Biochemist: The target is a bacterial DUF3883 domain-containing protein: MSEWSTRSLSIEARNQSLGEAGEQFVLNFERARPIHAGRDALAEHIEQVSATVGPSAGFDIRSFEASGADRVIEVKTNKYGKNTPFFVSPNELRFSRDNAAHYFLYQIFRFRSGPRVFALQGHLAESCVLAPSAFVARPF

The starting binder is a nanobody, numbered sequentially: EVKLVESGGGLVQPGGSLRLSCAASGSISSLLSIGWYRQTPGKQRDLVADISNTGVLYYGDSVKGRFTISRDNTKNTVYLQMNSLKPEDTAVYYCYGESRTLDDYWGQGTQVTVSS

Predicted complex (target, then binder):
């Protein structure tokens, strides 16, 4: 198992490190895709937006289809199976609806033992079972 | 895993038509996209047309208006209708699919030759 896995890290610290590693994995994979399709120039423009703009960008990586159209990617990373639940915010859900033609969510699973990817495309409500996990409260 | 098998290539005169078929061994609805590339000797493969799982279409500029991509999910088959064929359309045509696991699948290729 990789040196990333350690019991001495807090759960929050391990989750942040896992998320960073997952985004790097996807960035590297996406940079290879345009080359595979014979479009090396597109690889130059692939950007880890979460790093350059920050977490408020609404997605993690800007990539491209072989056609040159945008592919905007949200990355969720875990060390368990494909069916592991992941969290989405109302903003992320809305972003997936408003950008459905170009939106992808890449779930990286079994990260420590051999990373695998499962991609969801489009509005997340069309491909996910959603359950509420938090509420915003206001007094009367 | 998806296996893609092309058919329908052949020799045709300029101005003629051909219909290529790509049969998939697995459900094509499980792919993020499926479509066609073509390659002439000594050149890189060019994207000809594709159709995404959500129905978004793309056509290369040189084929737009002449070629039509379509799919039949009940037959697990994607079609490329090629009309008004020109000598520059001569190439090996490959069916191509991108899976939800981000694997790329390629067919064996089928030759299309447009010649008088």
């Amino acid at each position: 198992m990789s040196e990333w896995s350690t019991r001495s890290l807090s759960i929050e610290a391990r989750n942040q490190s896992l998320g960073e590693a997952g985004e790097q994995f996807v960035l590297n994979f996406e940079r290879a895709r345009p080359i595979h399709a014979g479009r090396d120039a597109l690889a130059e423009h692939i950007e880890q937006v979460s790093a350059t703009v920050g977490p408020s960008a609404g997605f993690d990586i800007r990539s491209f289809e072989a056609s040159g159209a945008d592919r905007v990617i949200e990355v969720k990373t875990n060390k368990y199976g494909k069916n592991t639940p992941f969290f989405v915010s109302p903003n992320e859900l809305r972003f997936s609806r408003d950008n459905a033609a170009h939106y992808f969510l890449y779930q990286i699973f079994r990260f420590r033992s051999g990373p695998r990817v499962f991609a969801l495309q489009g509005h997340l409500a069309e491909s996910c079972v959603l359950a509420p996990s938090a509420f915003v409260a206001r007094p009367f | 895993e998806v296996k893609l098998v092309e058919s329908g290539g052949g020799l045709v005169q300029p101005g003629g038509s051909l219909r290529l078929s790509c049969a998939a061994s697995g459900s094509i609805s499980s792919l993020l996209s499926i479509g066609w590339y073509r390659q002439t000797p000594g050149k890189q493969r060019d994207l000809v047309a594709d159709i995404s799982n959500t129905g978004v279409l793309y056509y290369g500029d040189s084929v737009k208006g002449r070629f039509t991509i379509s799919r039949d999910n009940t037959k697990n088959t994607v079609y490329l209708q090629m009309n008004s064929l020109k000598p520059e359309d001569t190439a090996v045509y490959y069916c191509y699919g991108e899976s939800r696991t981000l694997d790329d699948y390629w067919g064996q290729g089928t030759q299309v030759t447009v010649s008088s």

Structural biologist: All the structures and effects we discuss are a model's predictions, plausible but unverified by measurement.

Biochemist: Binder N53, in CDR2, grazes target Q121, and L102, in CDR3, rests against target F29, Y106 and V117. How's predicted binding affected by N53W+L102Y?

Structural biologist: Negatively. No reliable pose emerges. Either larger ring might crowd the interface.

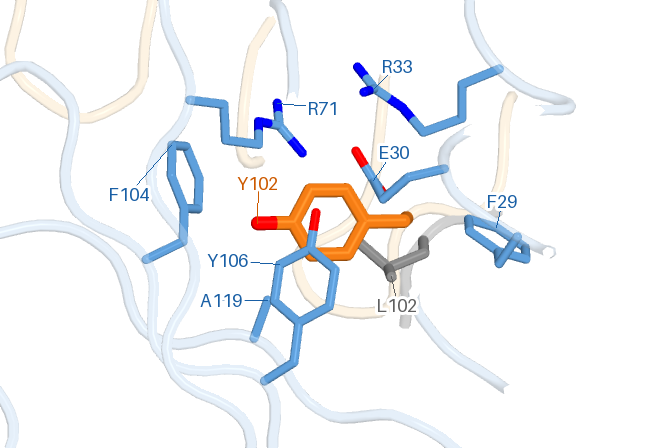
L102Y overlaid on the earlier pose near target F29 and Y106, with the old side chain gray, the new orange and target residues blue. Only one of the repeated predictions is pictured each time, with dashes for its possible hydrogen bonds; some don't hold up in repeat predictions, and the text doesn't count them.

Biochemist: In CDR1, L32 contacts target F104, A119 and Q121, while CDR2's Y58 meets target S67. Does L32D+Y58R push computed affinity up or down?

Structural biologist: Down, with no convincing placement. Putting charges into packed positions may be costly.

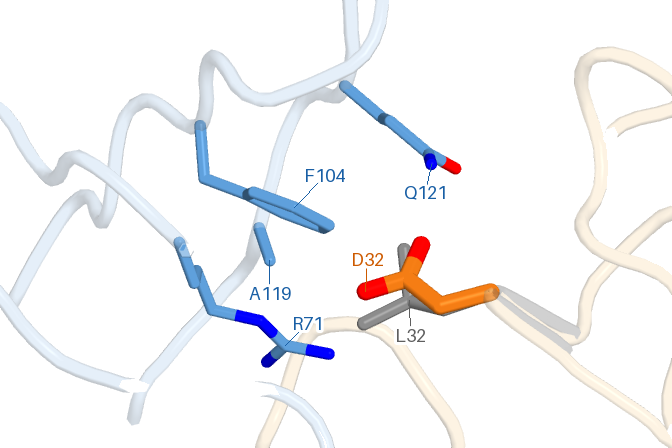
L32D overlaid on the earlier pose near target F104, A119 and Q121.

Biochemist: CDR1's I34 has no stable contact, and CDR3's D104 brushes target H36. Does I34V+D104Y weaken or strengthen the modelled grip?

Structural biologist: Strengthens it, and both edits stay. Y104 hydrogen-bonds to target R33 and lies against I35, while V34 remains out of contact. That points toward tyrosine's added surface, without proving it.

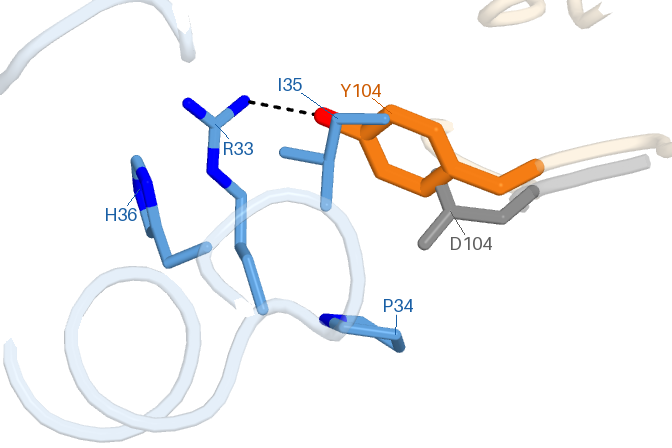
D104Y beside target R33, I35 and H36.

Biochemist: With L32 on target F104, A119 and Q121, and Y104 on target R33 and I35, is L32Q+Y104W harmful or helpful?

Structural biologist: Very harmful, the model suggests. The pose becomes uncertain, so contacts can't tell us which edit is responsible.

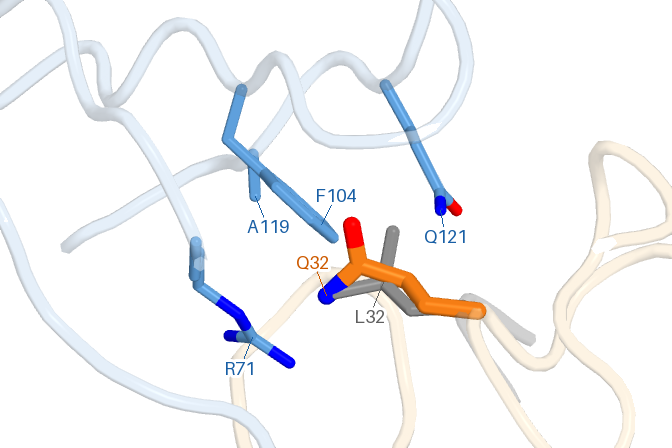
L32Q near target F104, A119 and Q121.

Biochemist: CDR2's S52 hardly reaches target Q121. Is the S52K variant expected to bind more tightly than the best design so far?

Structural biologist: Yes, and it carries forward. The long, positive lysine forms a salt bridge with target E65 and lies along Q121, probably explaining the gain. The pose also shifts: framework Y37 engages target A66 and S67, while binder L32 and T54 leave Q121.

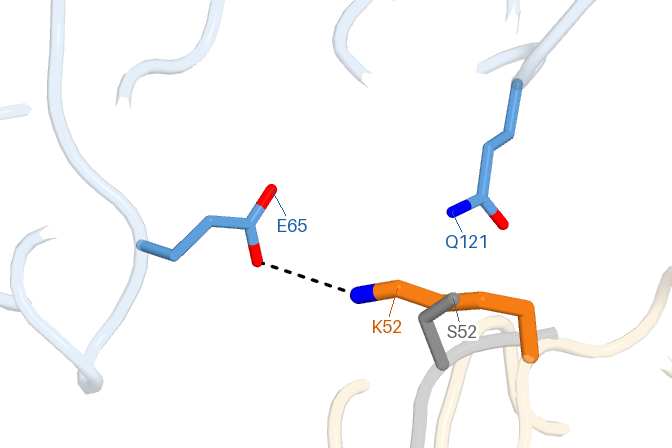
S52K with target E65 and Q121.

Biochemist: CDR3's E98 forms salt bridges with target R33 and R71, despite the negative target E65 nearby. How does E98D affect predicted binding?

Structural biologist: Very negatively. Only the R71 bridge survives, and framework R45 and D46 lose their bonds to target R39. One carbon shorter, aspartate apparently can't reach both arginines.

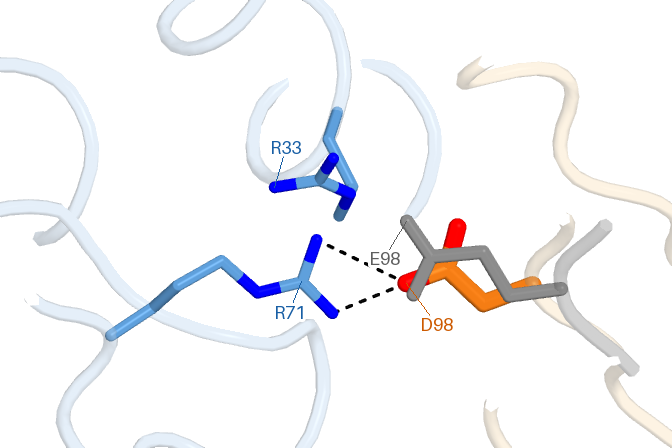
E98D with target R33 and R71.

Biochemist: K52 pairs with target E65, and N53 skims target Q121. Would K52N+N53Q send expected affinity up or down?

Structural biologist: Sharply down. Both new residues make only glancing contact, and binder Y37 leaves target A66 and S67. Losing the salt bridge is the likeliest cause.

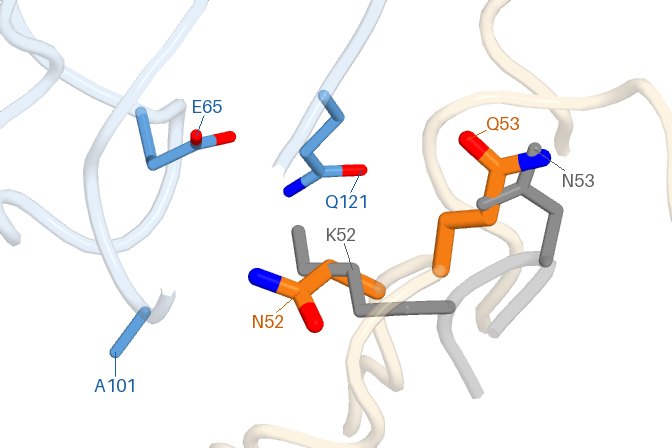
K52N+N53Q near target E65, A101 and Q121.

Biochemist: L32 now leans only on target F104, and CDR3's Y96 on target A66. Does L32N+Y96M loosen or tighten the predicted hold?

Structural biologist: Neither, essentially, so we keep the best design so far. N32 retains its contact and gains a backbone hydrogen bond to target Q121, while M96 scarcely touches A66. New bonds may offset lost packing.

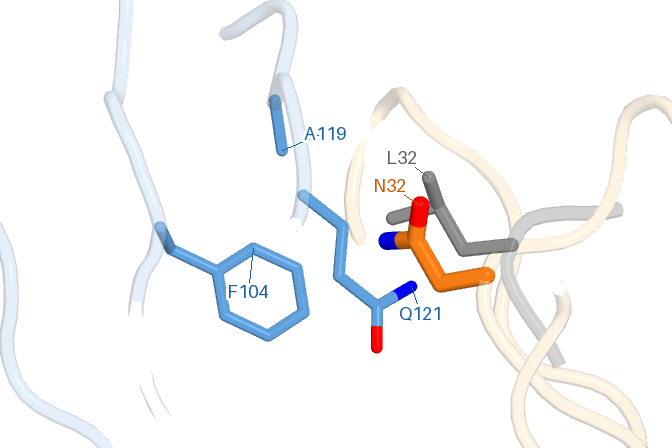
L32N beside target F104, A119 and Q121.

Biochemist: In CDR3, R100 rests on target F118 and pairs backbones with A119, while T101 grazes target F29 and V117. Is R100Q+T101F harmful or helpful?

Structural biologist: Helpful, by prediction, and both are kept. Q100 preserves those contacts and adds a hydrogen bond to A119's backbone. F101 nestles against target K82, F109 and F118. Either could contribute.

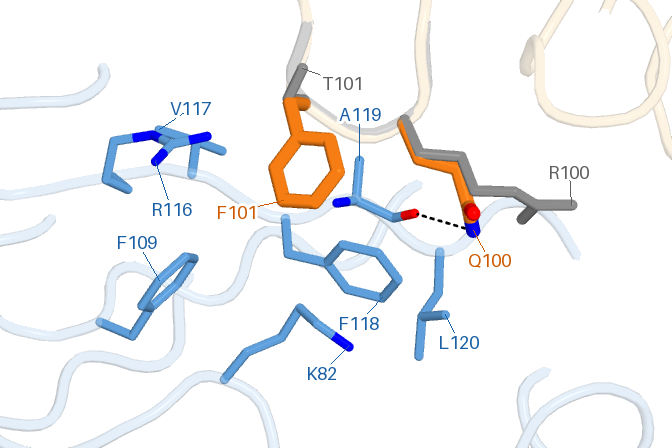
R100Q+T101F with target K82, F109, F118 and A119.

Biochemist: Given F101's contacts with target K82, F109 and F118, does the F101S variant bind more tightly in the model?

Structural biologist: No, about equally, and F101 stays. Serine only brushes target V117, so contacts don't explain the tie. Perhaps Q100 mattered more in the previous gain.

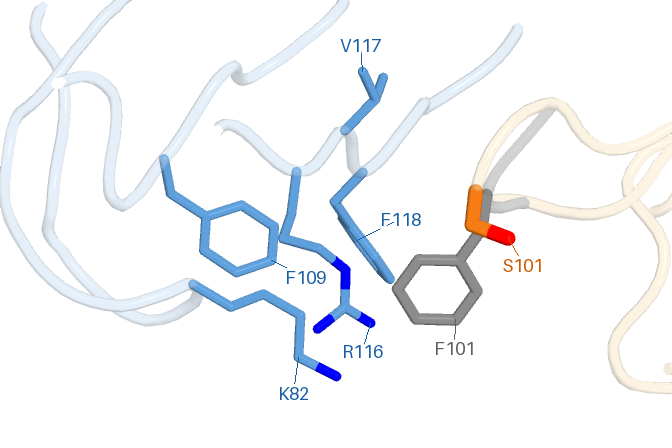
F101S near target K82, F109, V117 and F118.

Biochemist: CDR3's D103 has no lasting target contact. How's computed binding affected by D103S?

Structural biologist: It isn't, really, and D103 remains. Serine finds no partner either, so this side chain probably contributes little.

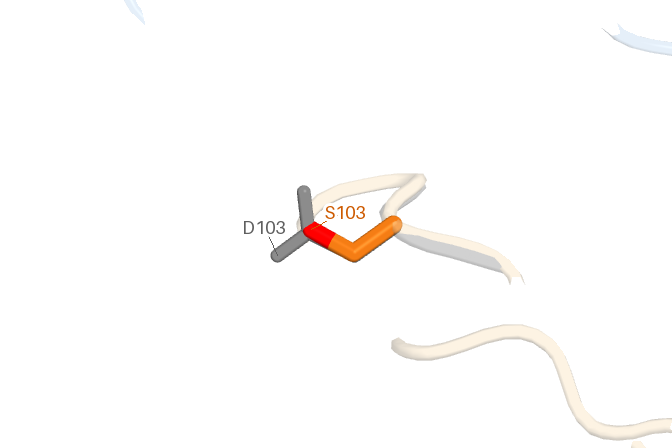
D103S, with no target residue close enough to draw.

Biochemist: L102 sits among target F29, Y106, V117 and A119. Y104 now lies on target A32, R33 and H36, hydrogen-bonding to the histidine. Does L102K+Y104F raise or lower predicted affinity?

Structural biologist: Lowers it greatly. K102 gains a salt bridge to target E30 but approaches the positive R33 and R71, and binder F104 loses steady contact. I suspect charge suits this greasy pocket poorly.

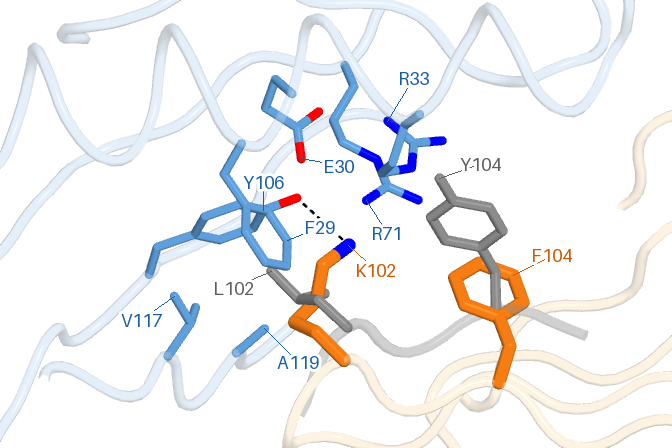
L102K+Y104F near target F29, E30, R33 and R71.

Biochemist: F101 covers target K82, F109 and F118, and L102 fills that pocket. Does F101L+L102G weaken or strengthen the modelled grip?

Structural biologist: Weakens it considerably. L101 still meets F109 and F118, but G102 hardly touches target F29 and V117. Since position 101 tolerated serine, the emptied pocket is the likelier cause.

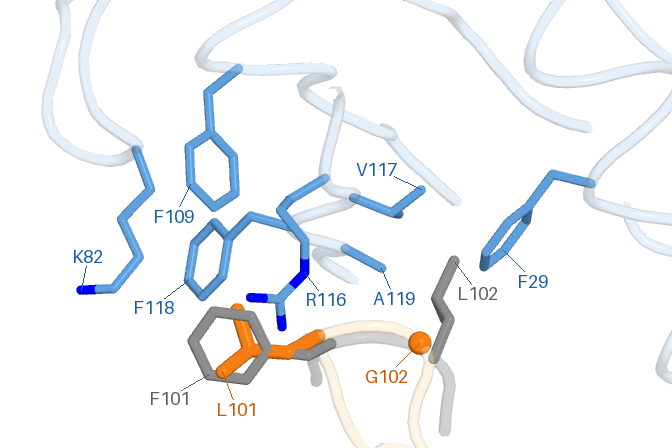
F101L+L102G near target F29, F109, V117 and F118.

Biochemist: From those same F101 contacts, with Y104 on target A32, R33 and H36, is F101W+Y104F harmful or helpful?

Structural biologist: Helpful, the prediction says, and both carry forward. W101 adds target R116 to its contacts, and binder F104 keeps the packing without the hydrogen bond. Tryptophan's broader ring may help. The hydroxyl seems dispensable, further implicating L102K in the earlier drop.

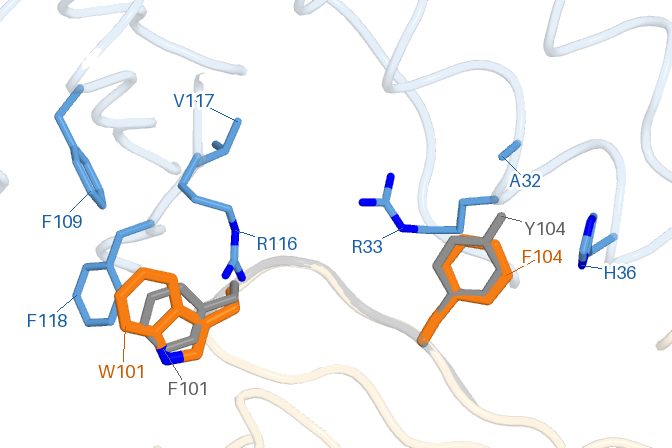
F101W+Y104F with target A32, R33, H36, F109, R116 and F118.

Biochemist: Binder Y96 touches target A66, and binder F104 covers target A32, R33 and H36. Is the Y96I+F104M variant predicted to bind more tightly than the best design so far?

Structural biologist: No, more weakly, so it is dropped. Neither replacement holds a steady contact, and binder Y37 slips off target S67. Flat rings may fit these surfaces better, though the edits aren't separated.

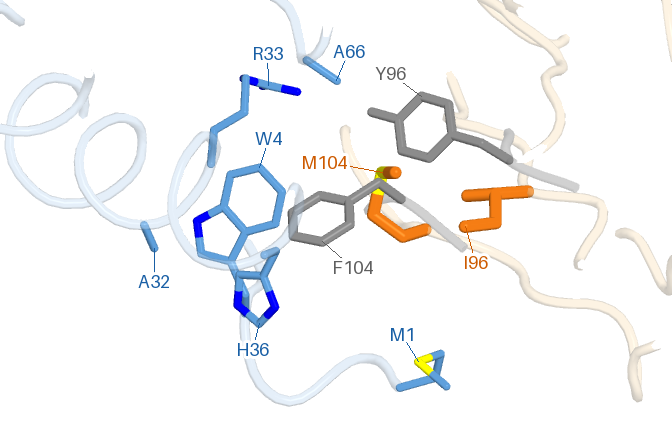
Y96I+F104M near target A32, R33, H36 and A66.

Biochemist: Which design comes out best overall?

Structural biologist: The one with I34V+S52K+R100Q+T101W+D104F, which has a confidently modelled interface and is predicted to bind far better than the start: EVKLVESGGGLVQPGGSLRLSCAASGSISSLLSVGWYRQTPGKQRDLVADIKNTGVLYYGDSVKGRFTISRDNTKNTVYLQMNSLKPEDTAVYYCYGESQWLDFYWGQGTQVTVSS

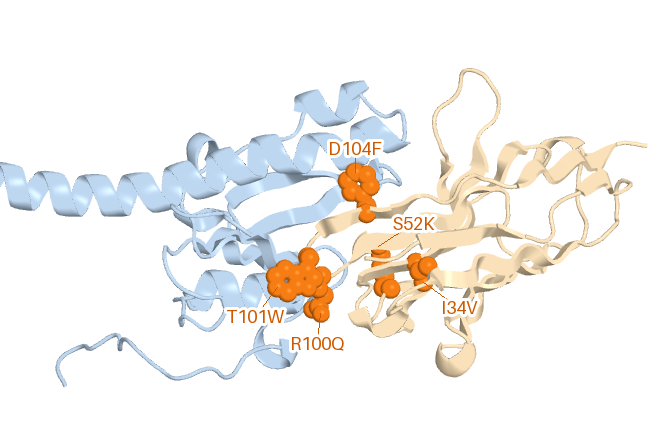
The final complex, with the target pale blue, the binder pale orange and side chains that differ from the start as orange spheres.

Biochemist: What does this target want from a binder?

Structural biologist: The predictions favor long charged side chains with opposite partners: E98 spanning target R33 and R71, and K52 reaching target E65. They favor hydrophobic L102 in the pocket around target F29 and Y106, and phenylalanine or tyrosine at binder 104 against the helix bearing target R33 and H36. Q100 pairs backbones with target A119. Tryptophan suits binder 101, though that position appears forgiving, as does 103. The framework contributes too, with Y37 on target A66 and S67, and D46 bridging to target R39.

The clearest thing to avoid is shortening E98. With less certainty, because those edits came in pairs, avoid removing the charge at binder 52, putting lysine, glycine or tyrosine at 102, or giving up the ring at 104.